The starting design is a minibinder that lies along an exposed strand of its target, a monoacylglycerol lipase from Spongiibacteraceae.

Target: MIHESSEFHNAQGDKIFQQSWLPDGPAKADVFIIHGLGEHSGRYSEIAHFLVERGYRAHALDHPGHGKSDGLRAYIDDFSIFTETVNDFIKRIQSQNDELPSYIIGHSMGGVITSNLLIDHPSLVAGAILSGPALATDEAVGPVQTFILKLIAKFFPKLPVFQLDANLICRNPAVVEEYLNDPLVYSGKIRARLLIEIVGAGERALQRAAEITLPMLMLHGEEDGLASVKGSQAMFAGISSEDKDIIIYPELFHEIFNEDSKRDIYDTVTNWLDNHCQTNN

Starting binder: MEYEDDDYVIFESDSVEDLILLASQFPGYIYFIRVDKKGNIYAYVFRRSGSKNFYHLDERRRRRRRR

In silico complex, binder last:
């Protein structure tokens, strides 16, 4: 296995950290891992190794404002900066490699980014997997609170306003502790502008879900207290894909790739990929 | 753990929304809804977690229905 890291500049001039995990032999497809809010691509090393063992190239970036990339921690002015940066990243890797099919695995905010990317660039990849996508955020916040938050986001966009409970990311307390102690993780309050941008992008993706026609797999923990399973259910119902699956895992929290049953879930991911990609050997 | 398990129940419907609603009746089970390329809409309910090759379930379902 070969592990590489490098950087590129997005359209805003931000330095964006990227990394790849490559098999020694031939590859079946390229798999792009799109991390969630406050975290970074380094937290996906285990699933990336698992993908490589199954003959996949794994690629990931750190979003603007995340991990080793430039920007104010966990902040963006416009959600399209996330989707534009991921689009550039994928196209750069595709241009450097053979013409294998590409797939996305998007977790949480990365699932929202992926959904909007598929709407905006329907020919970019061959299929996608969403893990706990943060698509259903409006049922926790009433219309008065949403209006107040929009005013705060307009006038004080960088104001930290909403604390996620880190104990809800995973049932394994060691995972929660590692998350809170990771110097590349932002576990503070979500800033007002980013929160409104995520909510708006989730609404956009659900509203335009019928424009998505490629193969899709949605994975969600039944007890996810950070991103309601209703978001995955709504996306699953709304997409026009002829080939679509949703799996709801009992008892699991938000970060299903870090739950104790993670290797079974990795098998599910790689079995889905095997069934959708064409082997050129 | 990779585990081939016959211990599941199948539900079919004309509506994805019906199978989404049905999920609330199976807390504590793996709940998997598929829409296949032929337009069939069905759900599998498994009693326990574990690795599954979900693409072989369609063949098992068809063989069971033929009987």
């Amino acid at each position: 296995m070969i592990h590489e890291s490098s950087e590129f500049h997005n359209a805003q001039g931000d330095k964006i950290f990227q990394q790849s995990w490559l098999p020694d032999g031939p590859a079946k497809a390229d798999v792009f891992i799109i991390h969630g809010l406050g975290e970074h691509s380094g937290r996906y090393s285990e699933i990336a190794h698992f993908l490589v063992e199954r003959g996949y190239r794994a690629h990931a970036l750190d979003h603007p404002g995340h991990g080793k990339s430039d920007g104010l921690r966990a902040y963006i002015d416009d959600f399209s900066i996330f989707t534009e940066t991921v689009n550039d990243f994928i196209k750069r890797i595709q241009s450097q490699n053979d013409e294998l099919p590409s797939y996305i695995i998007g977790h949480s905010m990365g699932g929202v980014i992926t959904s909007n990317l598929l709407i905006d660039h329907p020919s970019l990849v061959a299929g996608a997997i969403l893990s706990g996508p943060a698509l259903a955020t409006d049922e926790a916040v009433g219309p008065v609170q949403t209006f107040i938050l929009k005013l705060i986001a307009k006038f004080f966009p960088k104001l930290p306003v909403f604390q996620l409970d880190a104990n809800l990311i995973c049932r394994n307390p060691a995972v929660v502790e590692e998350y809170l102690n990771d110097p590349l993780v932002y576990s503070g309050k979500i800033r007002a502008r980013l929160l409104i941008e995520i909510v708006g992008a989730g609404e956009r993706a659900l509203q335009r879900a019928a424009e998505i026609t490629l193969p899709m797999l949605m994975l969600h923990g039944e007890e996810d207290g950070l991103a309601s399973v209703k978001g995955s259910q709504a996306m699953f119902a709304g997409i026009s894909s002829e080939d679509k699956d949703i799996i709801i895992y009992p008892e699991l929290f938000h970060e299903i790739f870090n739950e104790d049953s993670k290797r079974d879930i990795y098998d599910t991911v790689t079995n889905w990929l095997d069934n959708h990609c064409q082997t050129n050997n | 753990m990779e585990y081939e398990d016959d211990d599941y129940v199948i539900f079919e419907s004309d509506s994805v929304e019906d199978l989404i609603l049905l999920a609330s009746q199976f807390p504590g089970y793996i709940y998997f809804i598929r829409v296949d390329k032929k337009g069939n809409i069905y759900a599998y309910v498994f009693r326990r977690s574990g690795s599954k090759n979900f693409y072989h379930l369609d063949e098992r379902r068809r063989r069971r229905r033929r009987r």

The binder's third strand pairs with the target's, with Y31, I33 and V35 making backbone hydrogen bonds to target I248, I246 and K244. On one side, the binder's first helix meets target Q233, F236 and A237. On the other, a loop and second helix meet the target helix running through D264 and N275. All structures and outcomes here are computational predictions, untested by experiment.

Binder F26 has no steady target contact, and D36 only grazes target E242. Is the F26Y, D36V variant predicted to strengthen or weaken binding? To weaken it greatly. No reliable bound arrangement emerges, which such sparse original contacts do not explain.

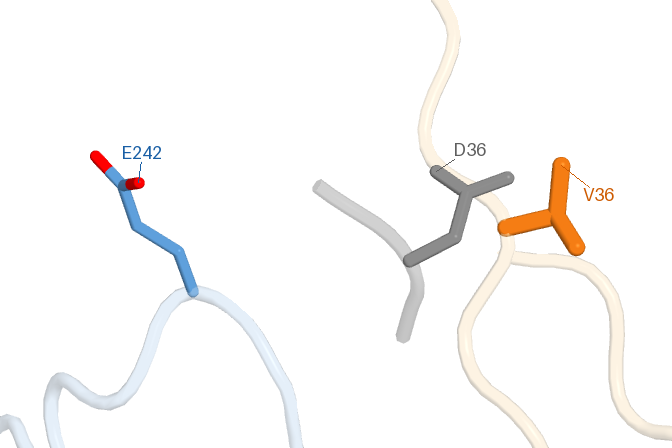
D36V near target E242, overlaid on the earlier pose, with the old side chain gray, the new one orange and target residues blue. Here and below, any dashes link polar atoms that lie close in one sampled model; a bond that most other predictions lack is treated as absent in the text.

Binder G28 brushes target E222 and P250, I30 rests on P250, and I33 sits against F236 and I246. Are G28F, I30H and I33Y likely to make the binder stickier? No, likely far less sticky. The complex cannot be modelled with confidence. Tyrosine may be too bulky and polar for the greasy site at 33, though any of the three could be responsible.

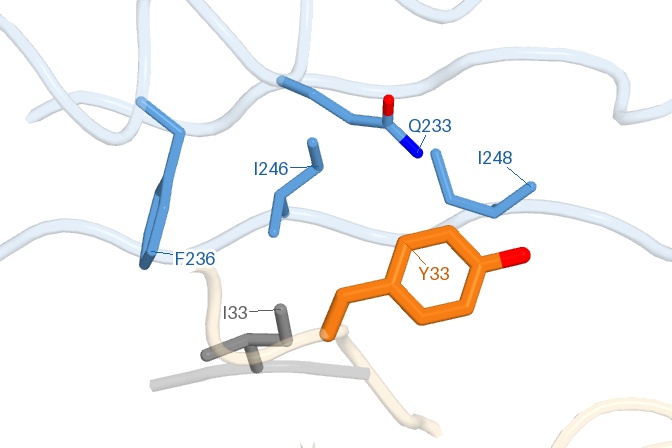
I33Y beside target Q233, F236, I246 and I248.

Binder I20 leans on target Q233, while F26 has no regular partner. Do I20S and F26H compromise recognition? Yes, predicted recognition suffers badly, and the binder's placement becomes uncertain. Both mutations remove hydrophobic bulk, which may support the binder's own fold.

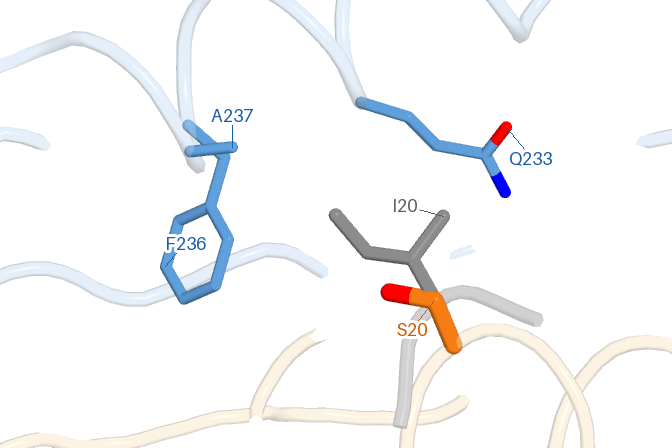
I20S overlaid on the earlier pose, near target Q233, F236 and A237.

Binder I30 touches target P250, and S51 contacts D264 and hydrogen-bonds to D267. Is the I30Q, S51P variant predicted to strengthen or weaken binding? To strengthen it, making this the running best. Q30 spans target I247, Y249 and P250. P51 only skims T268, but binder K52 gains a salt bridge to D264 and a backbone hydrogen bond to N271, while Y55 loses its hydrogen bonds to D245 and W272. Glutamine's reach or a proline-stiffened loop could account for the gain.

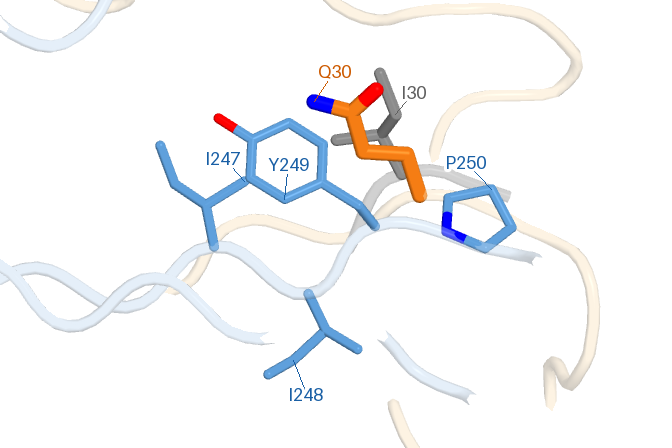
I30Q alongside target I247, Y249 and P250.

Binder Q30 now covers target I247, Y249 and P250, and F54 lies against I247 and T268. Are Q30L and F54W likely to make the binder stickier? No, likely less sticky. L30 keeps the same partners and W54 adds target W272, so lost contacts are not the explanation. Perhaps position 30 benefits from a polar tip, or tryptophan fits awkwardly.

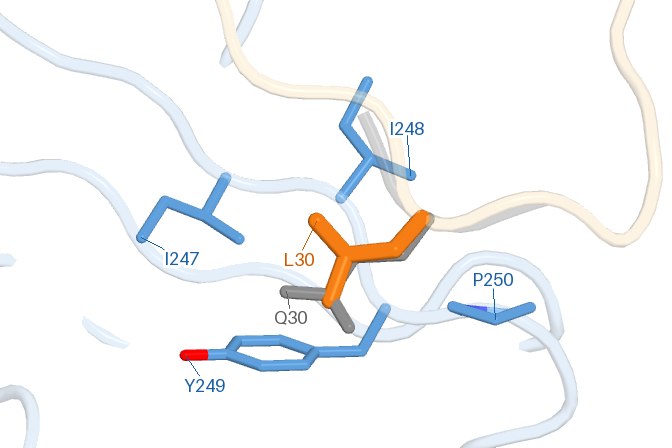
Q30L alongside target I247, Y249 and P250.

Binder N53 touches target N271, and Y55 touches N275. Do N53G and Y55F compromise recognition? Yes, it is predicted to decline. F55 reaches target L217, D245, T268, N271 and W272, but G53 scarcely meets N271 and binder F54 leaves T268. The new ring may displace its neighbor, or glycine may loosen the loop.

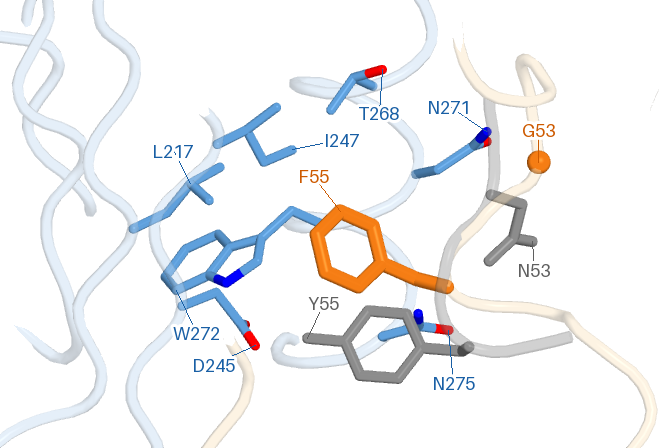
Y55F and N53G among target L217, D245, T268, N271 and W272.

Binder V35 pairs with and nestles against target K244, and K37 meets D243. Is the V35E, K37H variant predicted to strengthen or weaken binding? To weaken it sharply, leaving no dependable pose. Glutamate might seem a good match for a lysine, but it favors strands less than valine does, and histidine gives up most of the positive charge beside D243.

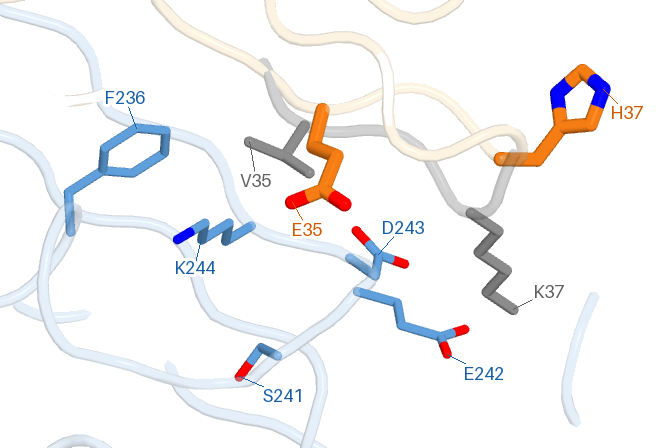
V35E and K37H near target E242, D243 and K244.

With binder V35 still against target K244 and Y55 against N275, are V35A and Y55N likely to make the binder stickier? No, likely much less sticky. A35 still touches K244 and N55 hydrogen-bonds to N275, but binder K37 loses D243. Both variants that replace V35 fare poorly, suggesting that its branched side chain steadies the strand, though neither tests it alone.

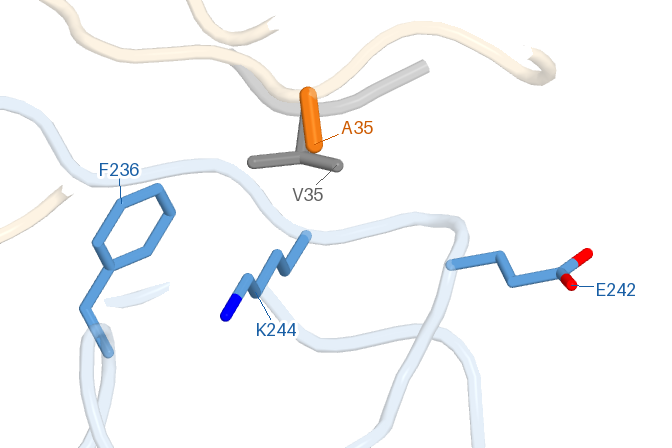
V35A near target F236, E242 and K244.

Does Y55R, replacing only the binder ring that rests on target N275, compromise recognition? Yes, modelled recognition weakens. R55 hydrogen-bonds to N275 but no longer sits snugly against it. That bond apparently does not repay the lost fit, and positive charge may be unwelcome in this arginine-rich part of the binder.

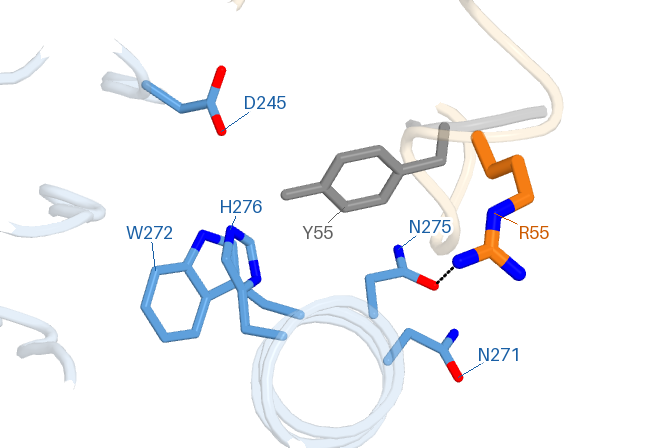
Y55R near target N271, W272 and N275.

Binder E17 grazes target A237, and I33 lies against F236 and I246. Is the E17Q, I33Y variant predicted to strengthen or weaken binding? To weaken it severely, with no trustworthy complex. I33Y has now had this result with different companions, which strengthens the suspicion that tyrosine crowds the strand pairing.

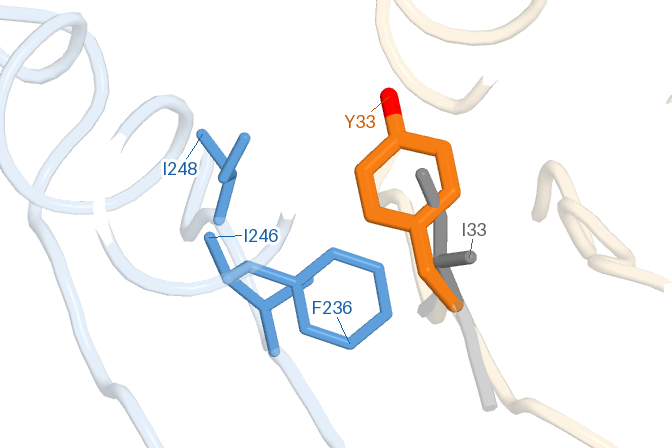
I33Y beside target F236, I246 and I248.

Binder F32 lies across target D245 and I247. Is F32L likely to make the binder stickier? Yes, likely stickier, and it joins I30Q and S51P in the running best. L32 keeps I247, while binder F54 gains contact with D245. This mutation comes alone, so the credit is its own. The smaller side chain probably lets its neighbors settle more comfortably.

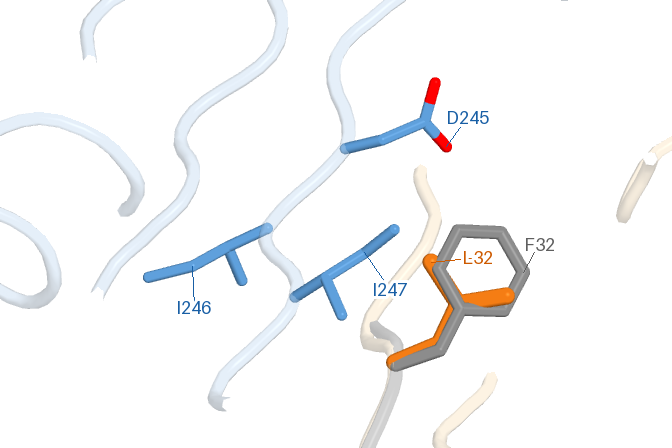
F32L opposite target D245, I246 and I247.

Binder V16 touches target F236 and A237, and N53 touches N271. K52 forms salt bridges with D264 and D267, plus backbone hydrogen bonds to T268 and N271. Do V16I, K52V and N53D compromise recognition? No, predicted recognition improves, and all three enter the running best. I16 keeps the same partners, V52 tucks against I247 and T268, and D53 hydrogen-bonds to N271. Binder P51 gains D264, and F54 gains N271 but leaves I247. Close hydrophobic contact may be worth more here than exposed salt bridges, though the mutations cannot be judged separately.

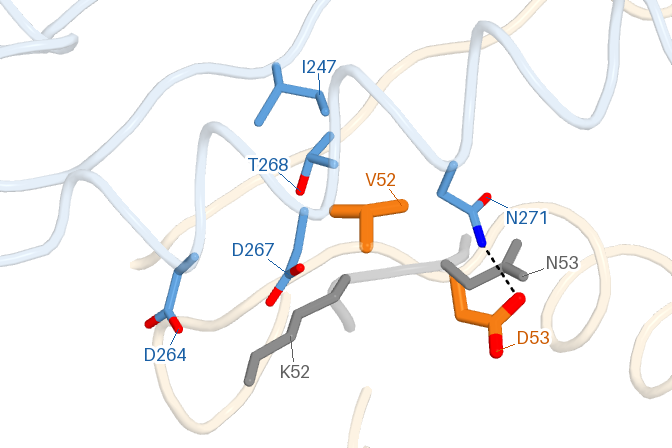
K52V and N53D among target I247, D264, D267, T268 and N271.

Binder P27 lightly touches target E222, Y29 skims I248 and P250, and L32 now meets both D245 and I247. Is the P27A, Y29F, L32F variant predicted to strengthen or weaken binding? To weaken it. All three positions keep their partners, and binder K37 regains D243, but V52 loses its fit against T268. This agrees with the earlier preference for leucine at 32, though the other mutations may contribute.

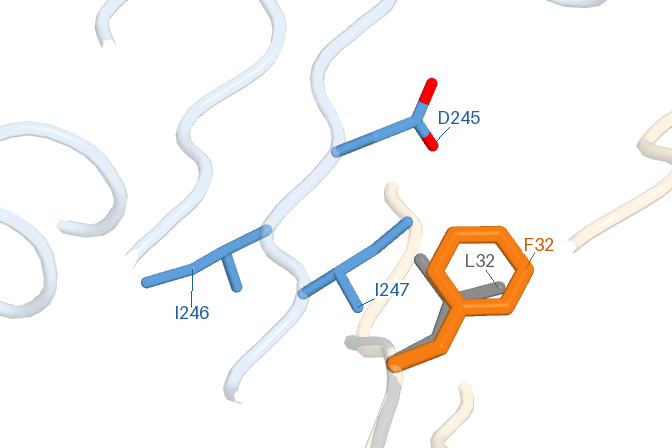
L32F opposite target D245, I246 and I247.

Binder F54 contacts target D245, T268, N271 and W272, while Y55 only brushes N271. Are F54M and Y55E likely to make the binder stickier? Yes, likely stickier, so both join the running best. M54 lies on D245 and I247, and E55 rests on N275. Binder K37 recovers D243 and V52 gains a backbone hydrogen bond to N271, while some contacts lapse, including Y31's hydrogen bond to Q233. Flexible methionine may fit better than a ring, or glutamate may offset the binder's nearby arginines.

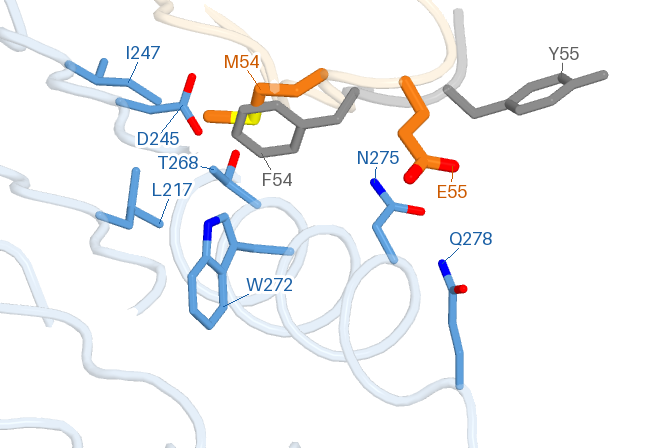
F54M and Y55E near target D245, I247, T268, W272 and N275.

That variant is the best overall, carrying V16I, I30Q, F32L, S51P, K52V, N53D, F54M and Y55E. Its interface is modelled with confidence, and it is predicted to bind far better than the starting design.

Final binder: MEYEDDDYVIFESDSIEDLILLASQFPGYQYLIRVDKKGNIYAYVFRRSGPVDMEHLDERRRRRRRR

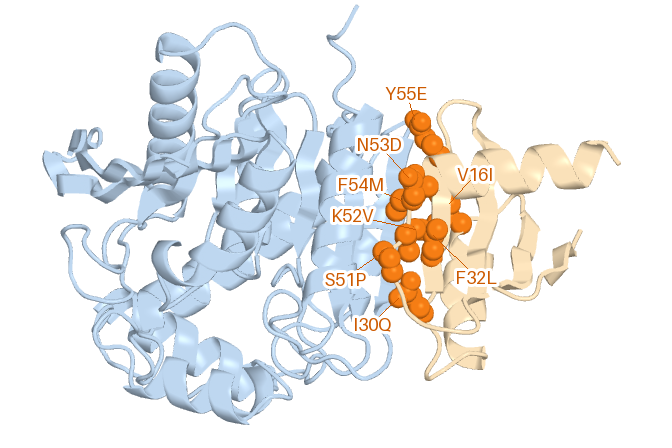
The final complex, with the target pale blue, the binder pale orange and side chains that differ from the start as orange spheres.

The predictions favor a binder that pairs with target K244, I246 and I248 through positions 35, 33 and 31, keeping branched hydrophobic residues at 33 and 35. Isoleucines at 16 and 20 cover target F236, A237 and Q233, while R34 and K37 offer positive charge to D243 and D245. Around target I247, they favor moderately sized side chains, most clearly leucine at 32, along with Q30, V52 and M54. Against the target helix they favor P51 followed by acidic residues at 53 and 55, although these arrived with other mutations.

They disfavor phenylalanine at 32 and arginine at 55 and, less certainly, tyrosine at 33, tryptophan at 54, and replacing I20, F26 or V35. Extra contacts or hydrogen bonds alone are no guarantee of stronger predicted binding.